Reshaping a nanobody interface against UPF0102 protein DD733_01700

The starting design is a nanobody that sits against the UPF0102 protein DD733_01700 from Bacillota, using CDR2, nearby framework residues and part of CDR3. Every structure and binding outcome described here comes from computation, not from experiment.

Target sequence: MVIILSSVTFGKAGEKAARKRLLQTGYKILTDNYIAGAGELDIVAFKRGVLIFAEVKTRSGDRYGTPAEAVGEKKIACLRSAASAFIREQCKNGRVRVFYPFGISLKRRYKRTRNDIIEVYADRKTLRISKINHIKDAF

Starting nanobody: QVQLQESGGGLVQPGGSLRLSCAASGSIFSNYDFGWYRQPPGKQREWVATIFSNGIAVYADSVKGRFAISRDNAKNTVYLQMNDLKPEDTAVYYCNAERGKNESWGQGTQVTVSS

Modelled complex:
């Protein structure tokens, strides 16, 4: 039963862990799994005037300490296409809607955008998170 | 499976232009994403551009602003317009078609940019 869903569950565990880390480090999460343009944005976040597009890579914990595979050039182009589409669809005049507690939302100005990679190391069997590596301005 | 045939390669001077064509036959053209890849002499094949079934195009940084990929669904043909060609664009250019995990490749057409 768990084995049948383990690959989907593994990736979702990584995304959940990445989202939690972003919240713990002061980011506001705007959306997850946003399909736009030529791709999908795993996490869209905001912090102190920066609009962040974060790609989550879930790796097996036994891969910790090995060289990470680079994100391929085609994938980067797809992510940039998706980010541009998000801006066209969800942003107006350099502003994006940010959600706060108690049902409050405000349009906040952003001064720049940033593309991040969040590597999440997890055990494939237990889904325990052993390490998260947040690579800011990865591309 | 879709079958692909490239054409339009040749010898051109730096700063010149060429248009490559990729004729597709067999399966339903509109369901495929198409791409161009190139293999420079002595190097591995590298991605150049992709046009998705929804019409959106993405480009490698090295060709952005100089190359334009397009598709004509009525003619089952994909094009690569190459402008402002440079010696480093010299390569065998391959057309690629993708749907899910299925992939098809053409035989390639040579582009040589030399003075």
């Amino acid at each position: 039963m768990v084995i049948i869903l383990s690959s989907v569950t593994f990736g979702k565990a990584g995304e959940k862990a990445a989202r939690k880390r972003l919240l713990q480090t002061g980011y506001k999460i705007l959306t997850d799994n946003y399909i736009a343009g030529a791709g999908e944005l795993d996490i869209v976040a905001f912090k102190r005037g920066v609009l962040i597009f974060a790609e989550v890579k879930t790796r097996s914990g036994d891969r910790y300490g090995t060289p990470a595979e680079a994100v391929g050039e085609k994938k980067i182009a797809c992510l940039r296409s998706a980010a541009s589409a998000f801006i066209r669809e969800q942003c107006k005049n350099g502003r994006v809607r940010v959600f706060y507690p108690f049902g409050i939302s405000l349009k906040r100005r952003y001064k720049r955008t940033r593309n991040d990679i969040i590597e999440v190391y997890a055990d494939r069997k237990t889904l325990r998170i052993s390490k998260i590596n947040h690579i800011k301005d990865a591309f | 499976q879709v079958q692909l045939q490239e054409s339009g390669g040749g010898l051109v001077q730096p700063g010149g232009s060429l248009r490559l064509s990729c004729a597709a036959s067999g399966s339903i053209f509109s369901n495929y994403d198409f791409g161009w890849y190139r293999q420079p002499p002595g190097k591995q094949r590298e991605w150049v551009a992709t046009i998705f079934s929804n019409g959106i195009a993405v480009y490698a940084d090295s060709v952005k602003g100089r190359f334009a990929i397009s598709r004509d669904n009525a003619k089952n043909t994909v094009y690569l317009q190459m402008n402002d060609l440079k010696p480093e664009d010299t390569a065998v250019y391959y057309c690629n078609a993708e749907r899910g995990k299925n992939e098809s490749w053409g035989q390639g057409t040579q582009v040589t940019v030399s003075s």

Residues are numbered sequentially along each chain, not by an antibody scheme. The nanobody's Trp47 lies across Glu73, Lys74 and Ala77 on a target helix, while its Asp61 makes a backbone hydrogen bond with Glu73 despite their like charges. Binder Thr50 and Glu98 meet target Lys74, and binder Val58 rests on Ala77. Binder Phe52 spans the helix's Cys78 and Ala38 of a target loop, where binder Ile56 covers Gly37 and Ala38. Each design alters the baseline, meaning the best nanobody so far.

Glu98Trp replaces the CDR3 glutamate that forms a salt bridge with target Lys74. It is predicted to destabilize the complex severely. No reliable pose emerges, so the tryptophan's contacts are unknown. Losing the charge pair is a likely cause, though the added bulk may also matter.

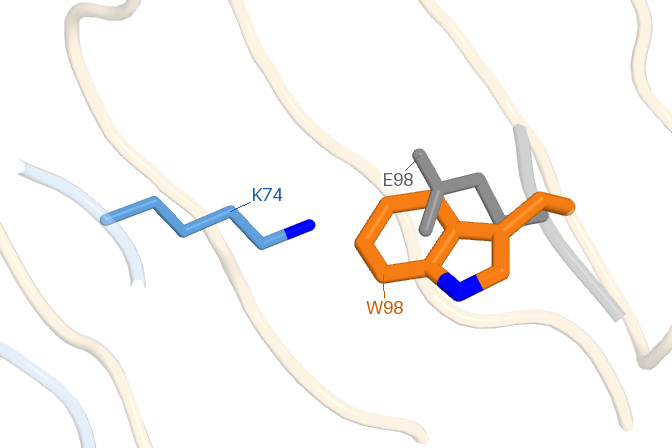
Glu98Trp is overlaid on the earlier pose beside target Lys74, with the old side chain gray, the new one orange and the target blue. The close-ups each come from a single predicted structure, whose polar contacts are dashed; only those that persist from model to model count as bonds in the text.

Thr50Glu puts an acid in place of the CDR2 threonine lying against target Lys74. This is expected to reduce affinity. The glutamate keeps the contact and adds a salt bridge to the lysine, but that may not repay the cost of partly burying another negative charge where binder Glu98 already supplies one.

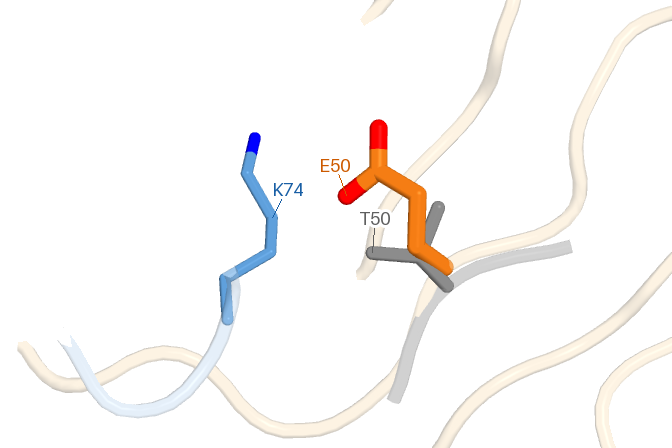
Thr50Glu is shown with target Lys74.

Thr50His/Ile56Val/Lys101Arg changes the same threonine, the isoleucine over target Gly37 and Ala38, and a CDR3 lysine with no lasting contact. The combination is predicted to be beneficial and becomes the baseline. His50 stays against target Lys74, Val56 keeps only Ala38, and Arg101 grazes target Ser7 and Val8. Elsewhere, binder Tyr37 gains a hydrogen bond to Lys74, binder Asn54 gains one to the backbone of target Gly37, and Phe52 reaches target Gly39. The interface seems to settle more favorably, but no single replacement can take the credit.

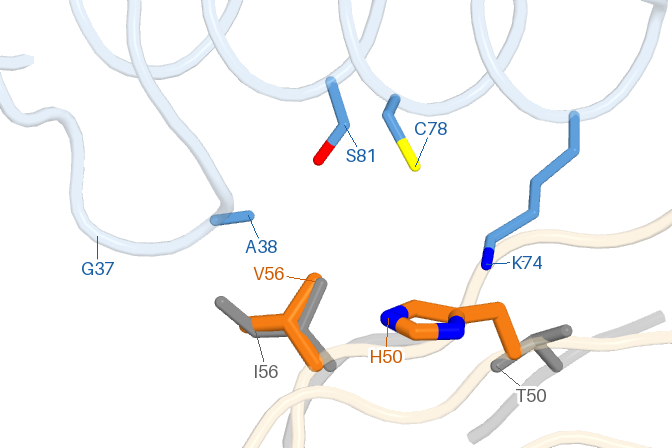
Ile56Val and Thr50His appear with target Gly37, Ala38, Lys74, Cys78 and Ser81.

Tyr59Val shrinks a CDR2 tyrosine that only brushes target Ala77. The replacement is expected to hurt. Valine brushes the same residue, but binder Tyr37 loses its hydrogen bond to Lys74, and Phe52 leaves target Gly39. Tyr59 may therefore help position other binder residues.

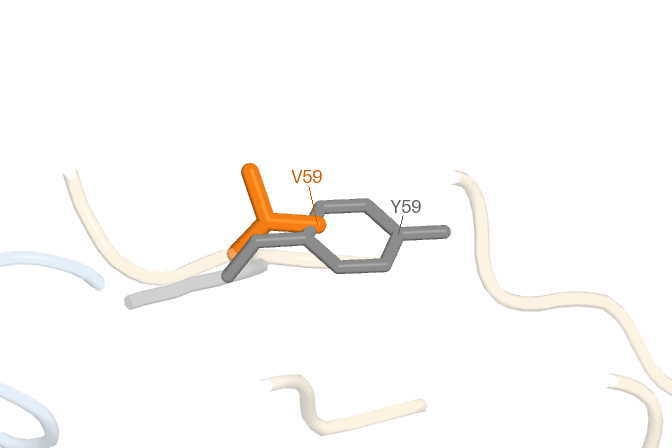
Tyr59Val is shown with no target residue close enough to draw.

Tyr59Asp puts a charge at that same position on the fringe of target Ala77. The prediction is again deleterious. The faint contact persists, binder His50 gains a hydrogen bond to Lys74, and Val56 and Val58 reach target Gly37 and Cys78, respectively. Binder Tyr37 again loses its bond. Both results suggest a supporting role for the aromatic ring that extra contacts do not replace.

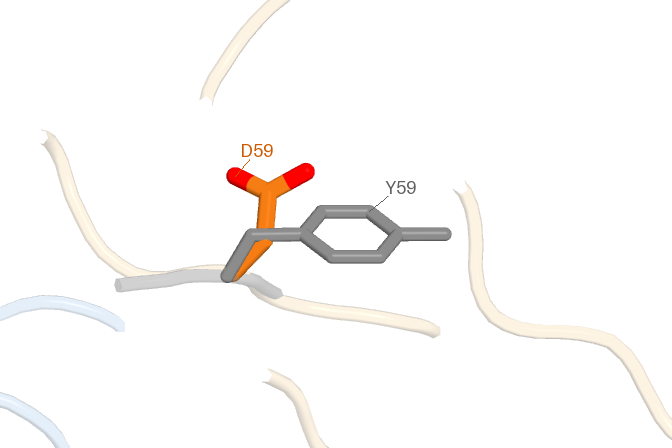
Tyr59Asp is shown with no target residue in drawing range.

Ser53Arg lengthens a CDR2 residue that has no consistent contact with the target. It is expected to enhance affinity and is carried forward. Arginine finds no steady partner either, so contacts do not explain the gain. Longer-range electrostatics or an effect on loop shape is possible.

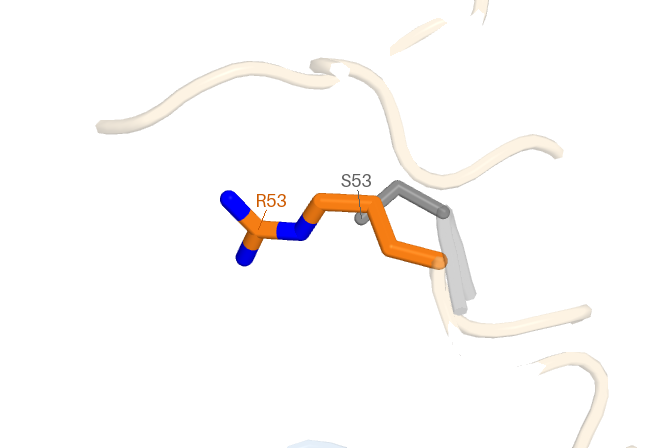
Ser53Arg appears with no target residue near enough to include.

Phe52Tyr/Arg53Gln/Arg101Lys alters the ring lying on target Ala38, Gly39 and Cys78, the noncontacting arginine, and the arginine skimming target Ser7 and Val8. Together they are predicted to be strongly deleterious. Tyr52 keeps the loop contacts and hydrogen-bonds to the Ala38 backbone, but leaves Cys78. Lys101 hydrogen-bonds to Ser7, and Gln53 stays free. A poorly accommodated hydroxyl or the loss of Arg53 could outweigh the new bonds, but the effects cannot be separated.

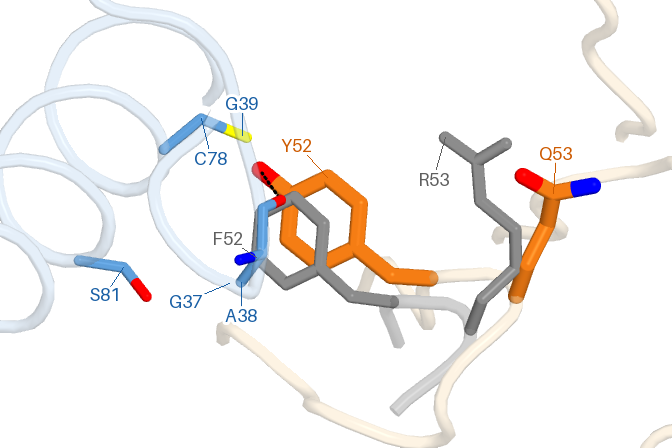
Phe52Tyr and Arg53Gln are shown with target Gly37, Ala38, Gly39, Cys78 and Ser81.

His50Phe/Arg53Ile/Arg101Glu replaces the histidine against target Lys74 and the same two arginines. A loss of affinity is expected. Phe50 still meets Lys74, Ile53 has no stable contact, and Glu101 only grazes target Ser7. With contacts so similar, the loss of positive charge or of histidine's polarity may be responsible.

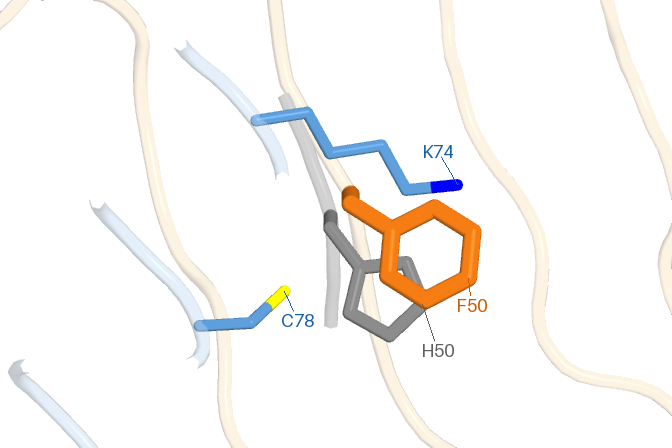
His50Phe appears beside target Lys74 and Cys78.

Arg53Ala trims only the CDR2 arginine, which has no steady target partner. This is predicted to destabilize the complex. Alanine has no partner either, so contacts again offer no explanation, but arginine is now favored over both small residues tried here.

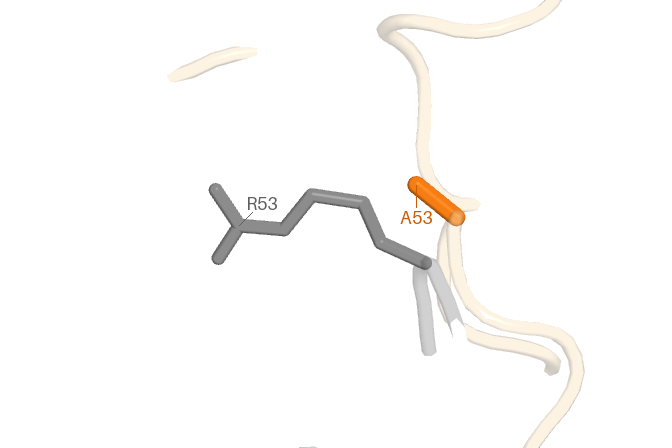
Arg53Ala is shown with no target residue close enough to draw.

Phe52Ala removes the binder ring that covers target Ala38, Gly39 and Cys78. The design is predicted to stabilize the complex and becomes the baseline. Ala52 touches only Ala38, but its neighbors fill in: His50 reaches target Cys78, Val56 reaches Gly37, and Val58 reaches Ala38. The ring may have kept the rest of CDR2 from seating closely. Binder Tyr37 loses its hydrogen bond to Lys74 here too, so that bond appears dispensable.

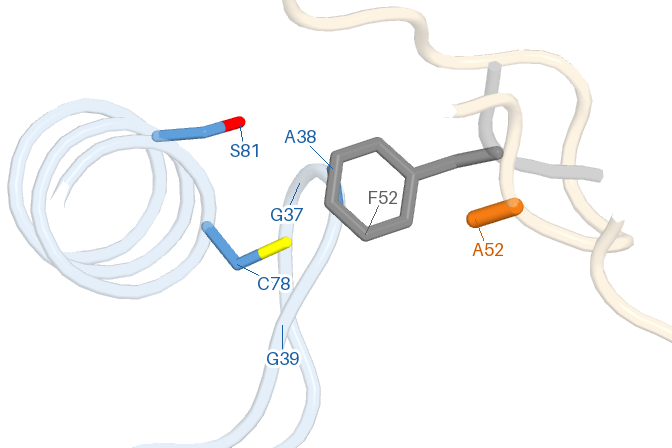
Phe52Ala is shown with target Gly37, Ala38, Gly39, Cys78 and Ser81.

His50Arg exchanges the histidine resting on target Lys74 and Cys78 for a long cation. It is expected to hurt. Arginine keeps both contacts and hydrogen-bonds to the target's Ala38 backbone, and binder Tyr37 regains its bond. However, the new charge sits close to Lys74, and binder Ala52 loses Ala38. Repulsion and crowding plausibly outweigh the gains.

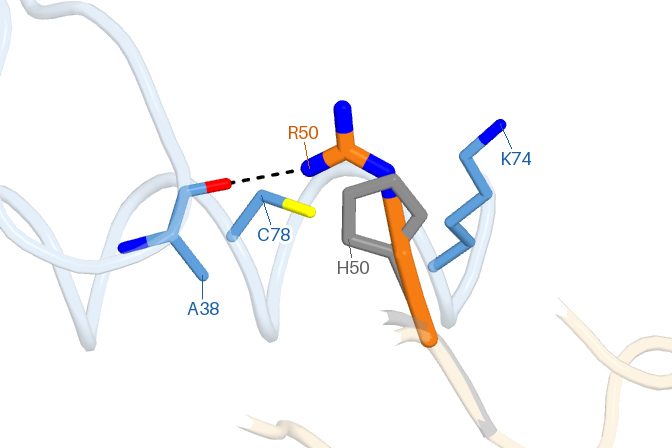
His50Arg appears with target Ala38, Lys74 and Cys78.

Val58Met lengthens the CDR2 valine that touches both target Ala38 and Ala77. Affinity is expected to fall sharply. Methionine retains both contacts and extends to target Ser81, so lost contact is not the cause. A long, flexible chain may fit poorly where loop and helix meet.

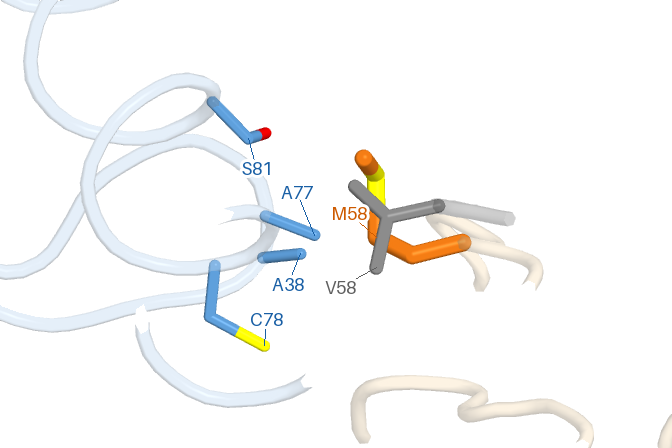
Val58Met is shown among target Ala38, Ala77, Cys78 and Ser81.

Glu98Asp shortens the acid paired with target Lys74. The change is predicted to be neutral, and the baseline keeps glutamate. Aspartate forms the same salt bridge, suggesting that charge matters more here than exact reach.

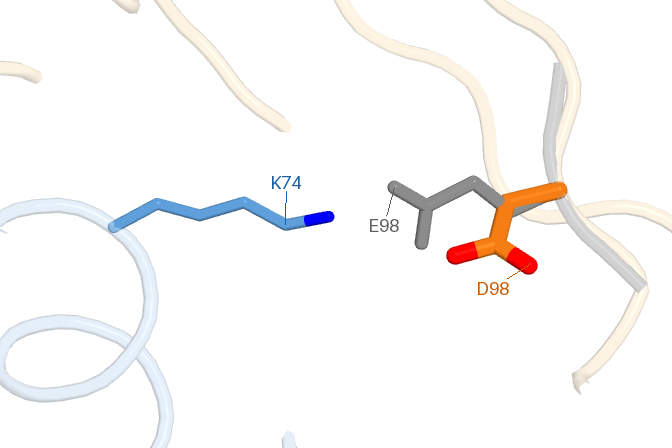
Glu98Asp appears beside target Lys74.

Val56Ile returns the original residue to the position covering target Gly37 and Ala38. Predicted affinity is essentially unchanged, so valine stays. Isoleucine touches the same pair, and its extra carbon seems to add little.

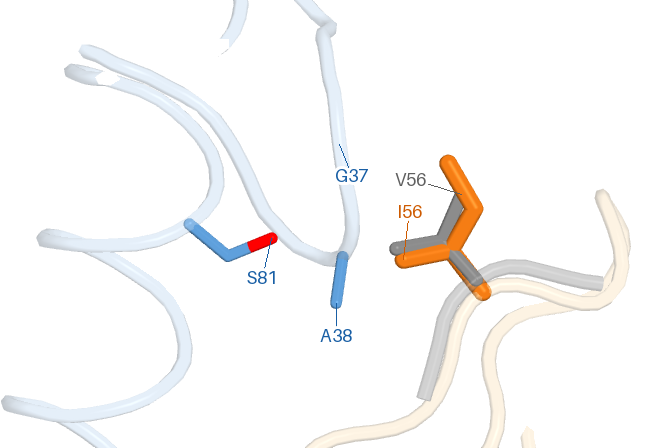
Val56Ile is shown with target Gly37, Ala38 and Ser81.

Asn31Lys/His50Thr/Ala52Phe changes a CDR1 asparagine without a steady contact, the histidine on target Lys74 and Cys78, and the alanine on target Ala38. This design is predicted to destabilize the complex greatly. Lys31 finds no partner, Thr50 touches only Lys74, and Phe52 spans Ala38 and Cys78. Binder Asn54 loses its bond to target Gly37, and Val58 loses Ala38. This fits the idea that histidine and alanine let CDR2 seat well, although the three effects are not isolated.

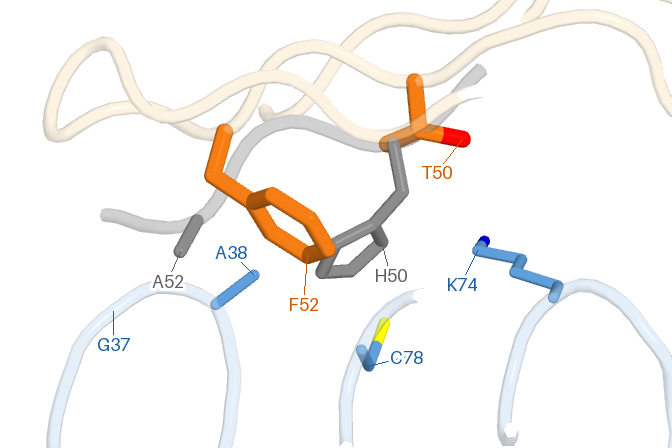
His50Thr and Ala52Phe appear with target Gly37, Ala38, Lys74 and Cys78.

Val58Ile adds one carbon to the valine between target Ala38 and Ala77. It is predicted to be deleterious, though less so than methionine. Isoleucine keeps both contacts and gains target Cys78, which binder His50 loses. The larger side chain seems to compete with its neighbor for limited room.

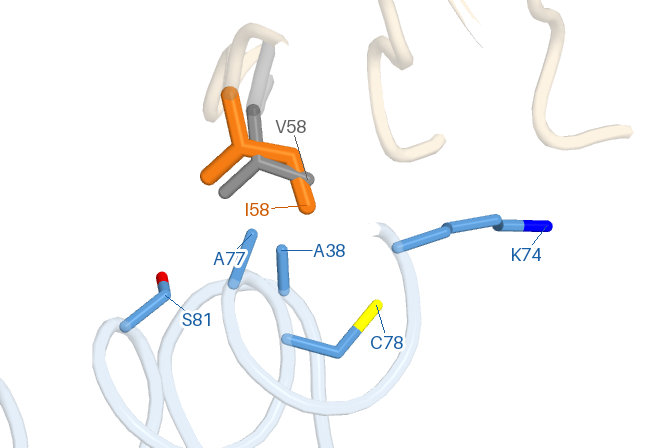
Val58Ile is shown with target Ala38, Lys74, Ala77, Cys78 and Ser81.

Val56Thr swaps a methyl for a hydroxyl on the residue over target Gly37 and Ala38. It is expected neither to help nor to hurt, and the baseline stands. Threonine keeps both contacts, suggesting that this site tolerates some polarity in a similarly branched side chain.

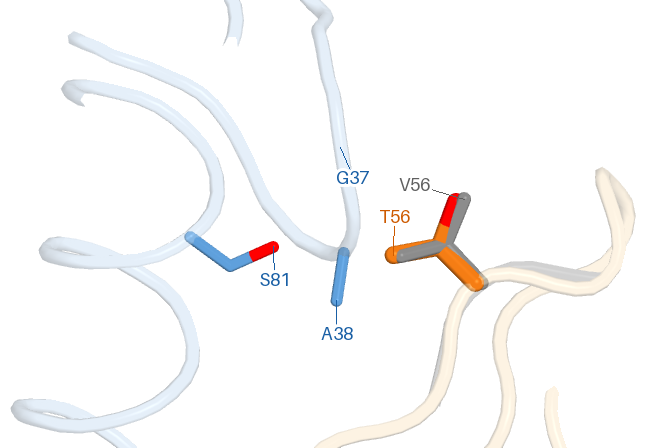
Val56Thr appears with target Gly37, Ala38 and Ser81.

The best design overall carries Thr50His/Phe52Ala/Ser53Arg/Ile56Val/Lys101Arg. It is predicted to form a far more stable complex than the starting nanobody, and its interface is modelled with confidence.

Final nanobody: QVQLQESGGGLVQPGGSLRLSCAASGSIFSNYDFGWYRQPPGKQREWVAHIARNGVAVYADSVKGRFAISRDNAKNTVYLQMNDLKPEDTAVYYCNAERGRNESWGQGTQVTVSS

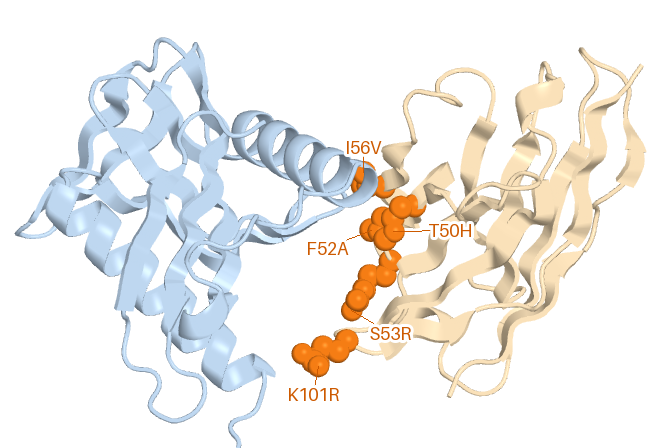
The whole final complex shows the target in pale blue and the binder in pale orange, with side chains that differ from the start as orange spheres.

The predictions favor a binder that fits closely against both the target's Glu73 to Cys78 helical stretch and its loop at Gly37 and Ala38. On the helix, they favor an acid at binder position 98, either glutamate or aspartate, to pair with target Lys74, and histidine at 50 against Lys74 and Cys78. Toward the loop, they favor a small alanine at 52 and a compact valine at 58, while 56 accepts valine, isoleucine or threonine. Arginine is preferred at 53 for reasons the contacts do not reveal. Binder Trp47 and Asp61 on the helix, Asn54 bonded to target Gly37, and Arg101, which hydrogen-bonds to target Ser7 in the final model, complete the interface, though none is tested alone.

The predictions disfavor tryptophan in place of the acid at 98, glutamate or arginine at 50, extra bulk at 52 or 58, and valine or aspartate in place of Tyr59. Several of these add contacts and still fare worse, so against this target a close, uncrowded fit appears to matter more than another hydrogen bond or salt bridge.